A minibinder for Spore-associated protein A

The binder covers a stretch of beta strands and adjoining loops on Spore-associated protein A from Luteipulveratus mongoliensis, a surface mixing exposed aromatic rings with small and polar side chains. All structures and binding effects described here come from computation, not from experiment.

Target sequence: MGVLQPAEAHTASEAIAAGCGSGFKTVTDGHRAVTTPTGAKWGDVYLTYNASTRENCVVTVKTSYHGTASKTLARIAIEGESSFHQDWKAYEHFAAIKVKAGGKCVAYWADIAAPTGTAHAAGGRWDFANCG

Starting binder, 82 residues: MKGFDENDLRARFKFRKEINDKIYEIVLRYDPKDDEYILDVYLIKKNGGRKLLFPARQFFDADVDPEYIVWIIKRILNSLEK

Backbone model:
């Protein structure tokens, strides 16, 4: 069984509010499709920022396998650090990771595993940006 | 062999690719502690050293479809073209 989450976390705004809290908005270049090698879209990943708290939050939202637990990754890397921060657990709806990264450039990544078998979808951005 | 990284001894493959006058090294290694593959990307410096581009690091379960790893490598290489 995966981690229980609110049944209402279906849209981007709902998942961001549930995973990150209030005041987080998607940044410029902060949205990627999470796709399989054949181009099928299994979800979306969002890089968000809260100007009041100076926090970034990455949310990976499932559209395929929504409501069925499977390993779901939300990852953020902060320029100047030597390791990344991530949430990588079985979820029915979304994964999220929140870090205080205001004023620093970040990169973000997502992965959605199928609930059975070995298939994955991925998406994100490896280049550091959004530095302000 | 001097100054080599022990993780290079566990490499399943590695290769270099020149992109926009920079040389990158892609290394896929096996980690027996977690029974997983780890993909890393390095920028090769002019002095012969290498800088890890850690945001591109990827982990794959040992039973991963090899075509998925190839697809990820292609995505990384394409992103470096920019």
């Amino acid at each position: 069984m995966g981690v229980l989450q609110p049944a209402e976390a279906h849209t981007a705004s709902e998942a961001i509010a549930a995973g990150c809290g209030s005041g987080f908005k998607t940044v410029t270049d902060g949205h990627r499709a999470v796709t399989t090698p054949t181009g099928a879209k299994w979800g979306d990943v969002y890089l968000t920022y809260n100007a009041s708290t100076r926090e970034n939050c990455v949310v990976t939202v499932k559209t395929s396998y929504h409501g069925t637990a499977s390993k779901t990754l939300a990852r953020i890397a902060i320029e100047g650090e030597s390791s990344f921060h991530q949430d990588w657990k079985a979820y029915e709806h979304f994964a999220a990771i929140k870090v205080k990264a205001g004023g620093k450039c970040v990169a973000y990544w997502a992965d959605i595993a199928a609930p059975t078998g070995t298939a994955h979808a991925a998406g994100g951005r490896w280049d550091f940006a959004n530095c302000g | 062999m001097k100054g080599f990284d022990e993780n290079d001894l566990r490499a399943r493959f590695k290769f270099r690719k020149e992109i926009n006058d920079k040389i990158y090294e892609i290394v896929l290694r096996y980690d027996p502690k977690d029974d997983e593959y780890i993909l890393d990307v390095y920028l090769i410096k002019k002095n012969g050293g290498r800088k890890l581009l850690f945001p591109a690091r990827q982990f794959f379960d040992a039973d991963v479809d090899p075509e998925y790893i190839v697809w990820i490598i292609k995505r990384i290489l394409n992103s470096l073209e920019k």

At the start, the binder's loop at 54–57, its fifth strand and its second helix face the target. Each step edits the incumbent, the best design so far, which is initially the starting binder.

Problem. What do Q58→L/F59→S/D65→V/R75→M do, spread over strand, loop and helix?

Solution. The modelled interaction gets much weaker, with no reliable placement of the binder. In the incumbent, Q58 hydrogen-bonds to target W109, F59 rests on target F84, and binder R75 bonds to the target's A122 backbone. The replacements probably undermine all of these.

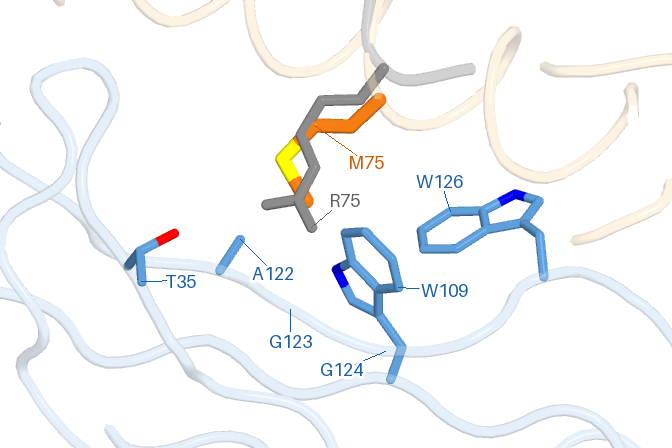
R75→M near target A122 and W126, with the old side chain gray, the new one orange and target residues blue. Only one of the repeated predictions is pictured each time, with dashes for its possible hydrogen bonds; a bond that most other predictions lack is treated as absent in the text.

Problem. How does P55→D/S79→L fare?

Solution. It comes out far behind in the prediction, and its position is uncertain. Binder P55 nestles against target A77, A107, W126 and F128, while S79 touches that same tryptophan. Aspartate would bring charge into a nonpolar patch, though the bulkier leucine may also interfere.

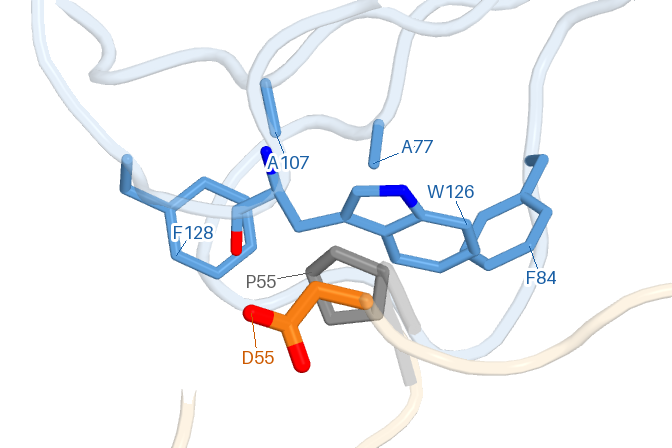
P55→D with target A77, A107, W126 and F128.

Problem. What if two rings become small polar groups, F54→N/Y68→S?

Solution. The predicted effect is strongly negative, and no dependable complex emerges. Binder F54 covers target A77 and S82–F84. Binder Y68 lies against target P37 and H120 and hydrogen-bonds to target D111, a reach that serine probably cannot match.

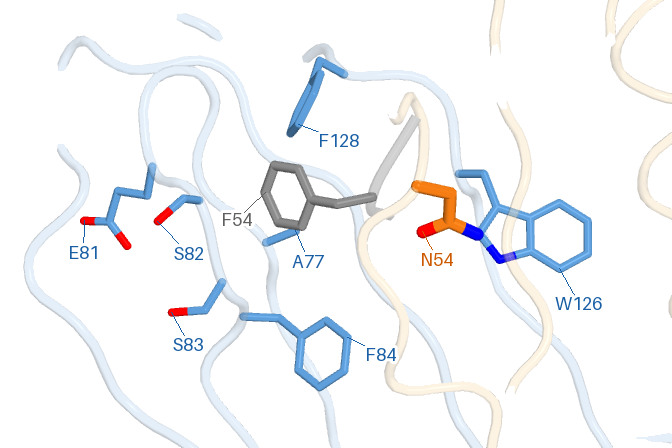
F54→N, overlaid on the earlier design's pose, with target A77 and S82–F84.

Problem. Where do A56→R/R57→K/R75→F/I76→T lead?

Solution. To a much weaker modelled interaction, without a clear binding position. Binder A56, R75 and I76 all lean on target W126, so the surroundings of that ring change together. Phenylalanine also lacks arginine's side-chain hydrogen-bond donors.

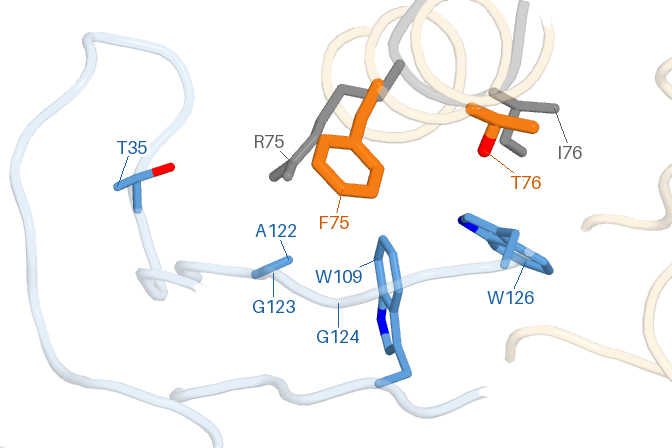
R75→F/I76→T near target A122 and W126.

Problem. What about F54→Y/R75→V?

Solution. The variant falls far behind in the prediction and cannot be placed with confidence. Tyrosine adds only a hydroxyl, whereas valine is too short and nonpolar to reproduce arginine's bond to target A122. That makes valine a suspect, though neither edit is isolated.

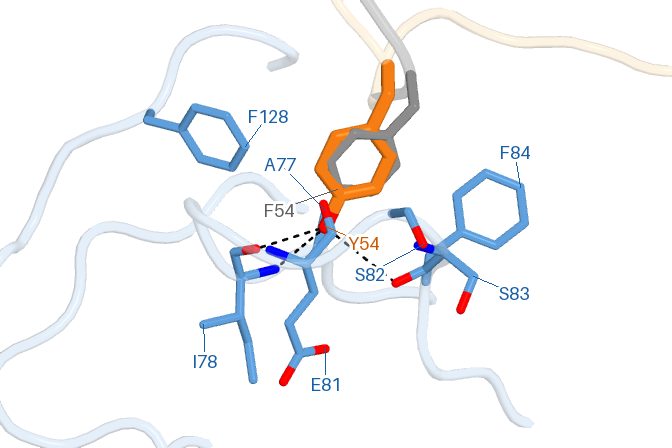
F54→Y with target A77, E81 and S82–F84.

Problem. How does the binder respond to Q58→H/F59→L/R75→Q/S79→A?

Solution. The modelled interaction gets weaker. Binder H58 keeps the bond to target W109, and L59 trades target F84 for W88. Binder Q75 still lies on target W126 but loses the A122 bond, while A79 only grazes the ring. The helix's looser hold may explain the decline.

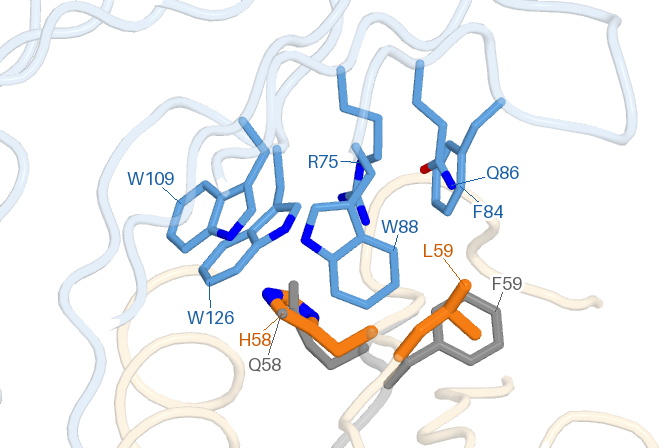
Q58→H/F59→L with target F84, W88, W109 and W126.

Problem. What comes of F54→Y/Q58→R?

Solution. The predicted effect is negative. Binder Y54 gains hydrogen bonds to the target backbone at I78 and E81, and S79 gains one to target W126. However, binder R58 gives up the bond to target W109 and approaches the target's own R75, where like charges probably repel. Binder P55 also loses its backbone bond to target W126.

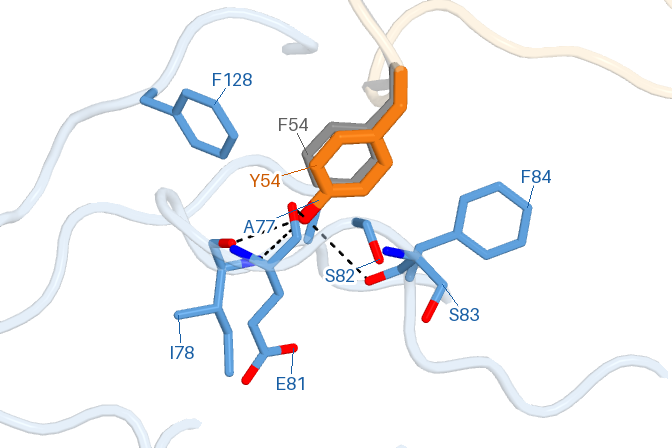
F54→Y with target I78, E81 and F84.

Problem. What does the nonpolar exchange F59→L/I76→M achieve?

Solution. It comes out behind in the prediction. Binder L59 reaches target F84 and W88, M76 stays on target W126, and binder D61 gains a salt bridge to target K71. Against this, the backbone bond from binder P55 to target W126 disappears. The contacts do not clearly explain the result.

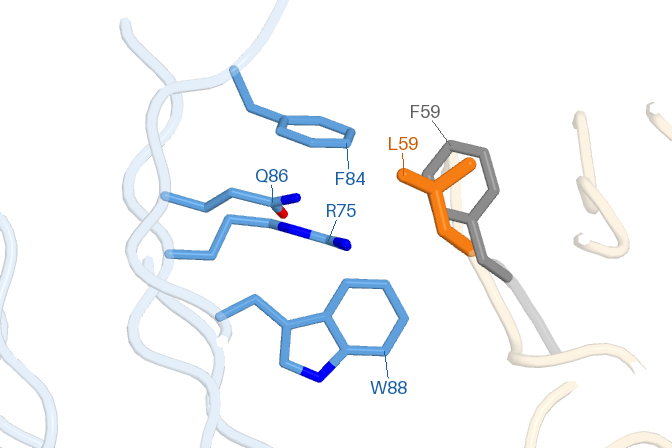
F59→L with target F84 and W88.

Problem. What happens with F59→Y/D63→Y/D65→P/R75→G?

Solution. The modelled interaction weakens sharply, leaving the placement unresolved. The binder's two aspartates only brush target T118, but glycine removes a side chain engaging target A122 and W126. It may also destabilize the helix, while proline restricts the loop.

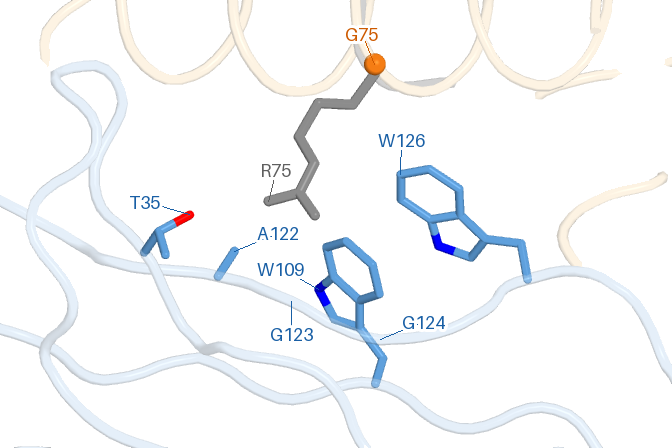
R75→G, overlaid on the earlier design's pose, near target A122 and W126.

Problem. How about R57→H/D65→N/I72→Q/R75→L?

Solution. The predicted effect is very negative, with no trustworthy arrangement of the chains. Binder R57 normally lies along target F84, which the shorter histidine may do less well. Leucine cannot supply arginine's bond to target A122, and glutamine makes the helix face more polar.

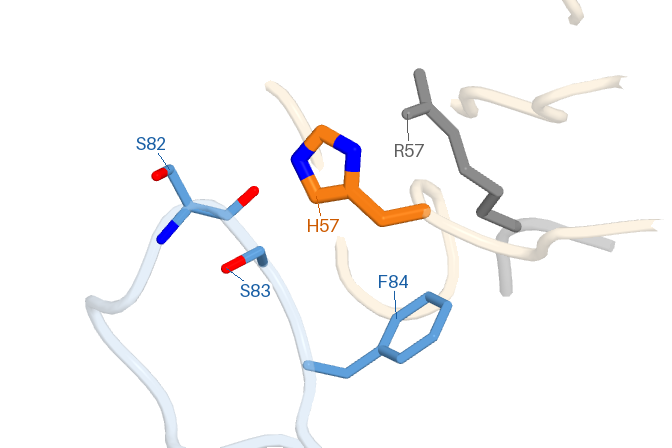
R57→H beside target S82, S83 and F84.

Problem. What follows from F54→Y/R75→E, which includes a charge reversal?

Solution. The modelled interaction is weaker. Binder Y54 again bonds to the target's I78 and E81 backbone. Yet E75 loses the bond to target A122 and scarcely reaches W126, and binder P55 stops packing on that ring. The losses around the tryptophan seem to outweigh the gains.

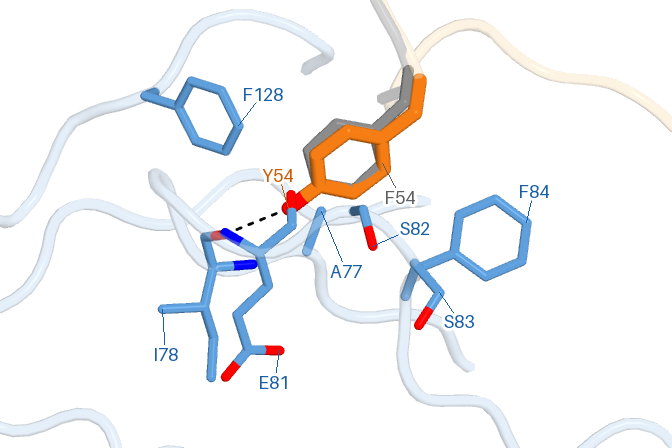
F54→Y with target A77, I78, E81 and F128.

Problem. What do F59→M/D65→G/Y68→H/I76→L produce?

Solution. A design far behind in the prediction, with no settled position. Histidine is shorter than tyrosine and may miss target D111, while glycine could loosen the preceding binder loop. The shares of the individual edits are unknown.

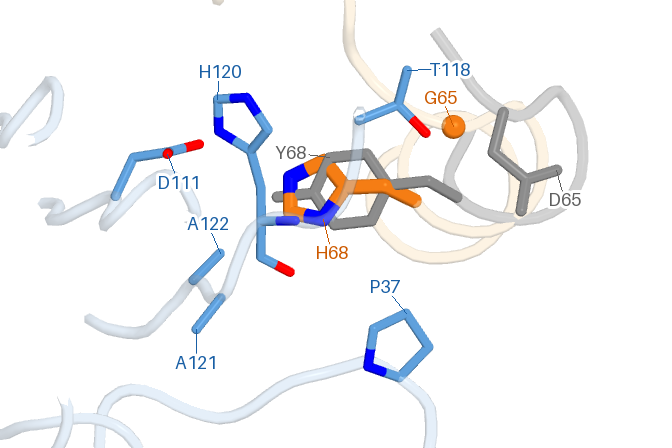
Y68→H/D65→G with target P37, D111, T118 and H120.

Problem. How does R57→Y/S79→I turn out?

Solution. The predicted effect is heavily negative, and the complex is uncertain. Binder R57 bonds through its backbone to target R75, which tyrosine could do in principle. Perhaps the rigid ring fits poorly beside target F84, or isoleucine crowds target W126.

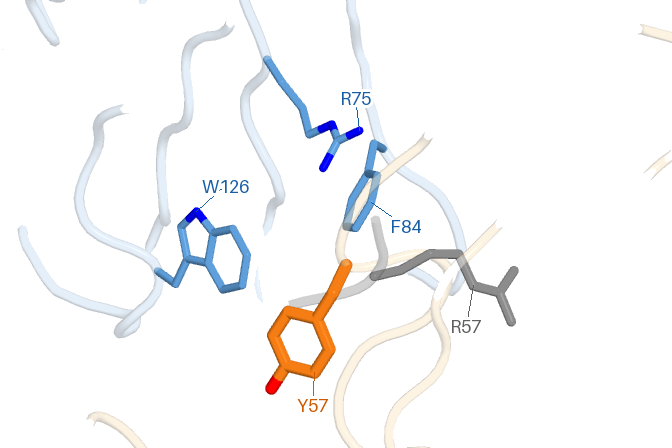
R57→Y with target R75, F84 and W126.

Problem. And R57→M/F59→W?

Solution. The modelled interaction gets far weaker. Binder M57 loses the backbone bond to target R75, W59 finds no lasting partner, and both leave target F84. Binder F54 also releases target S82 and S83, and P55 loses its bond to target W126, suggesting that the whole segment is displaced.

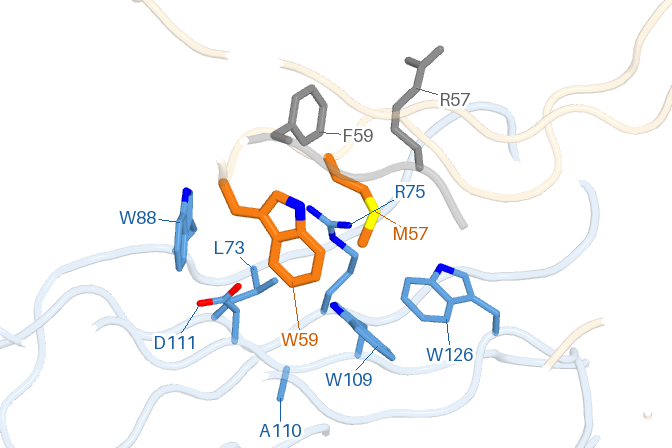
F59→W/R57→M with target R75, W88 and W109.

Problem. What do the loop edits F54→V/D63→N bring?

Solution. The design comes out far ahead in the prediction and becomes the incumbent, carrying both edits forward. Binder V54 keeps target S82–F84 but leaves A77, and binder A56 eases off target W126. Binder N63 hydrogen-bonds to the target's T116 backbone. Nearby, binder D61 forms a salt bridge with target K71, V64 meets target H120, and D65 pairs backbones with target T118. The smaller valine and neutral asparagine may let this loop settle closer, but their contributions cannot be separated.

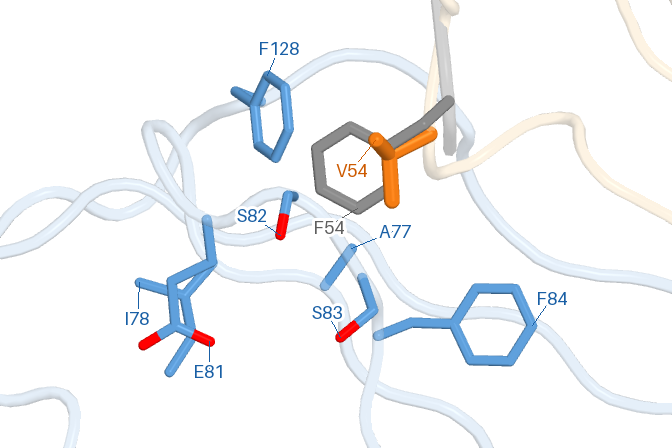
F54→V with target A77 and S82–F84.

Problem. What do P55→E/A56→G/I72→M/R75→F do to this incumbent?

Solution. They make the modelled interaction much weaker and the placement unreliable. As with aspartate earlier, charge replaces proline at the target's nonpolar patch, and the side chain bonding to target A122 is removed again. Either could be costly.

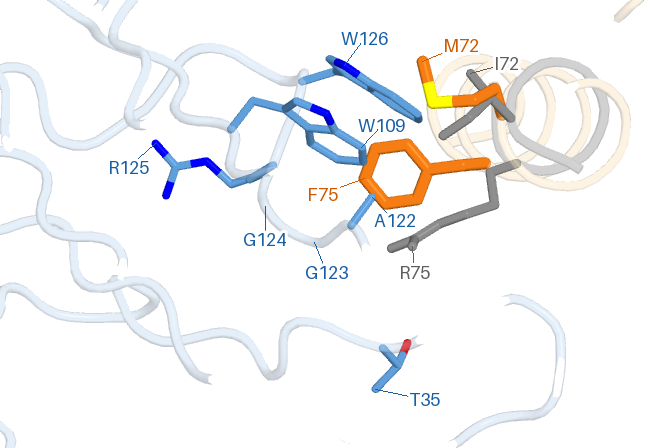
R75→F/I72→M, overlaid on the earlier design's pose, near target A122 and W126.

Problem. What about I44→V/F59→Y, both in strands?

Solution. The prediction is essentially unchanged, so the incumbent stays. Binder position 44 has no persistent target contact, and Y59 lies on target F84 and W88 just as phenylalanine now does. Binder P55 gains a backbone bond to target R75, while V64 leaves target H120. The added hydroxyl appears tolerated.

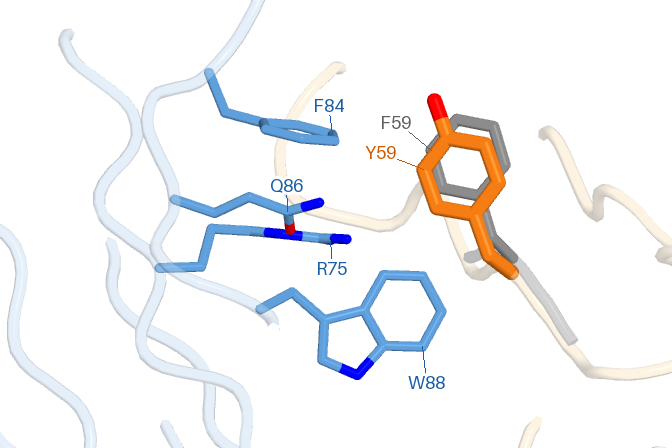
F59→Y with target F84 and W88.

Problem. What is the effect of Y30→F/A56→Y/D65→L/W71→Y?

Solution. The modelled interaction gets stronger, and all four edits enter the new incumbent. Binder Y56 packs on target W126, which alanine only skimmed. Binder L65 keeps the backbone bond to target T118 and adds side-chain contact with T118 and A119. Binder Y71 leaves target A122 but hydrogen-bonds to target T35 and the T35–T36 backbone, and Y68 reaches target A121. These gains plausibly outweigh the loss of binder N63's bond to target T116 and V64's contact with target H120. Binder F30 stays off the interface.

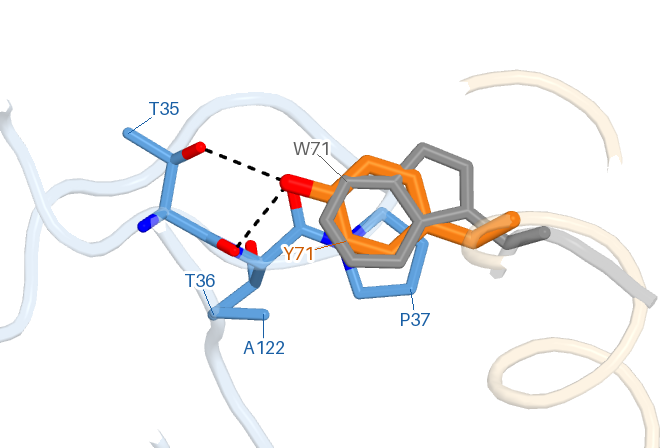
W71→Y with target T35, T36, P37 and A122.

The best design overall carries Y30→F/F54→V/A56→Y/D63→N/D65→L/W71→Y. It is far ahead of the start in the prediction, with a confidently modelled interface.

Final binder: MKGFDENDLRARFKFRKEINDKIYEIVLRFDPKDDEYILDVYLIKKNGGRKLLVPYRQFFDANVLPEYIVYIIKRILNSLEK

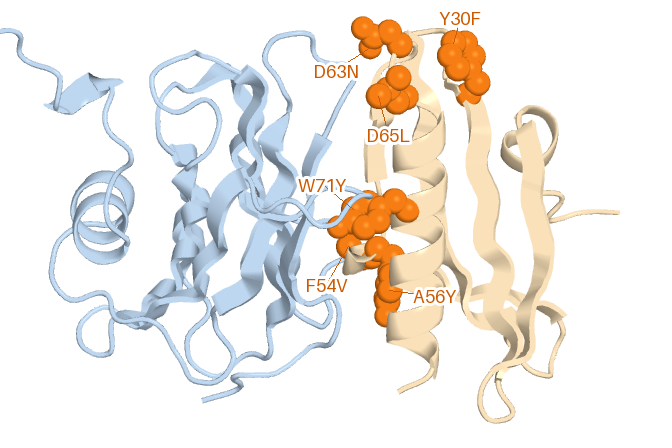
The final complex, with the target pale blue, the binder pale orange and side chains that differ from the start as orange spheres.

What does this target want? The predictions favor surrounding its W126 with binder P55, Y56, R75, I76 and S79, with P55 also filling the adjacent nonpolar patch and R75 donating a hydrogen bond to the target's A122 backbone. Beside target F84, they favor a compact valine at binder position 54, arginine at 57, and phenylalanine or tyrosine at 59. Binder tyrosines at 68 and 71 combine packing with hydrogen bonds to target D111 and T35, while neutral N63 and nonpolar L65 suit the target's T118 loop.

The predictions argue against acidic residues at binder position 55, positive charge at 58, tryptophan at 59, shorter side chains at 68, bulky ones at 79, and replacing either arginine at 57 or 75. Because every step combines edits, these preferences remain inferences.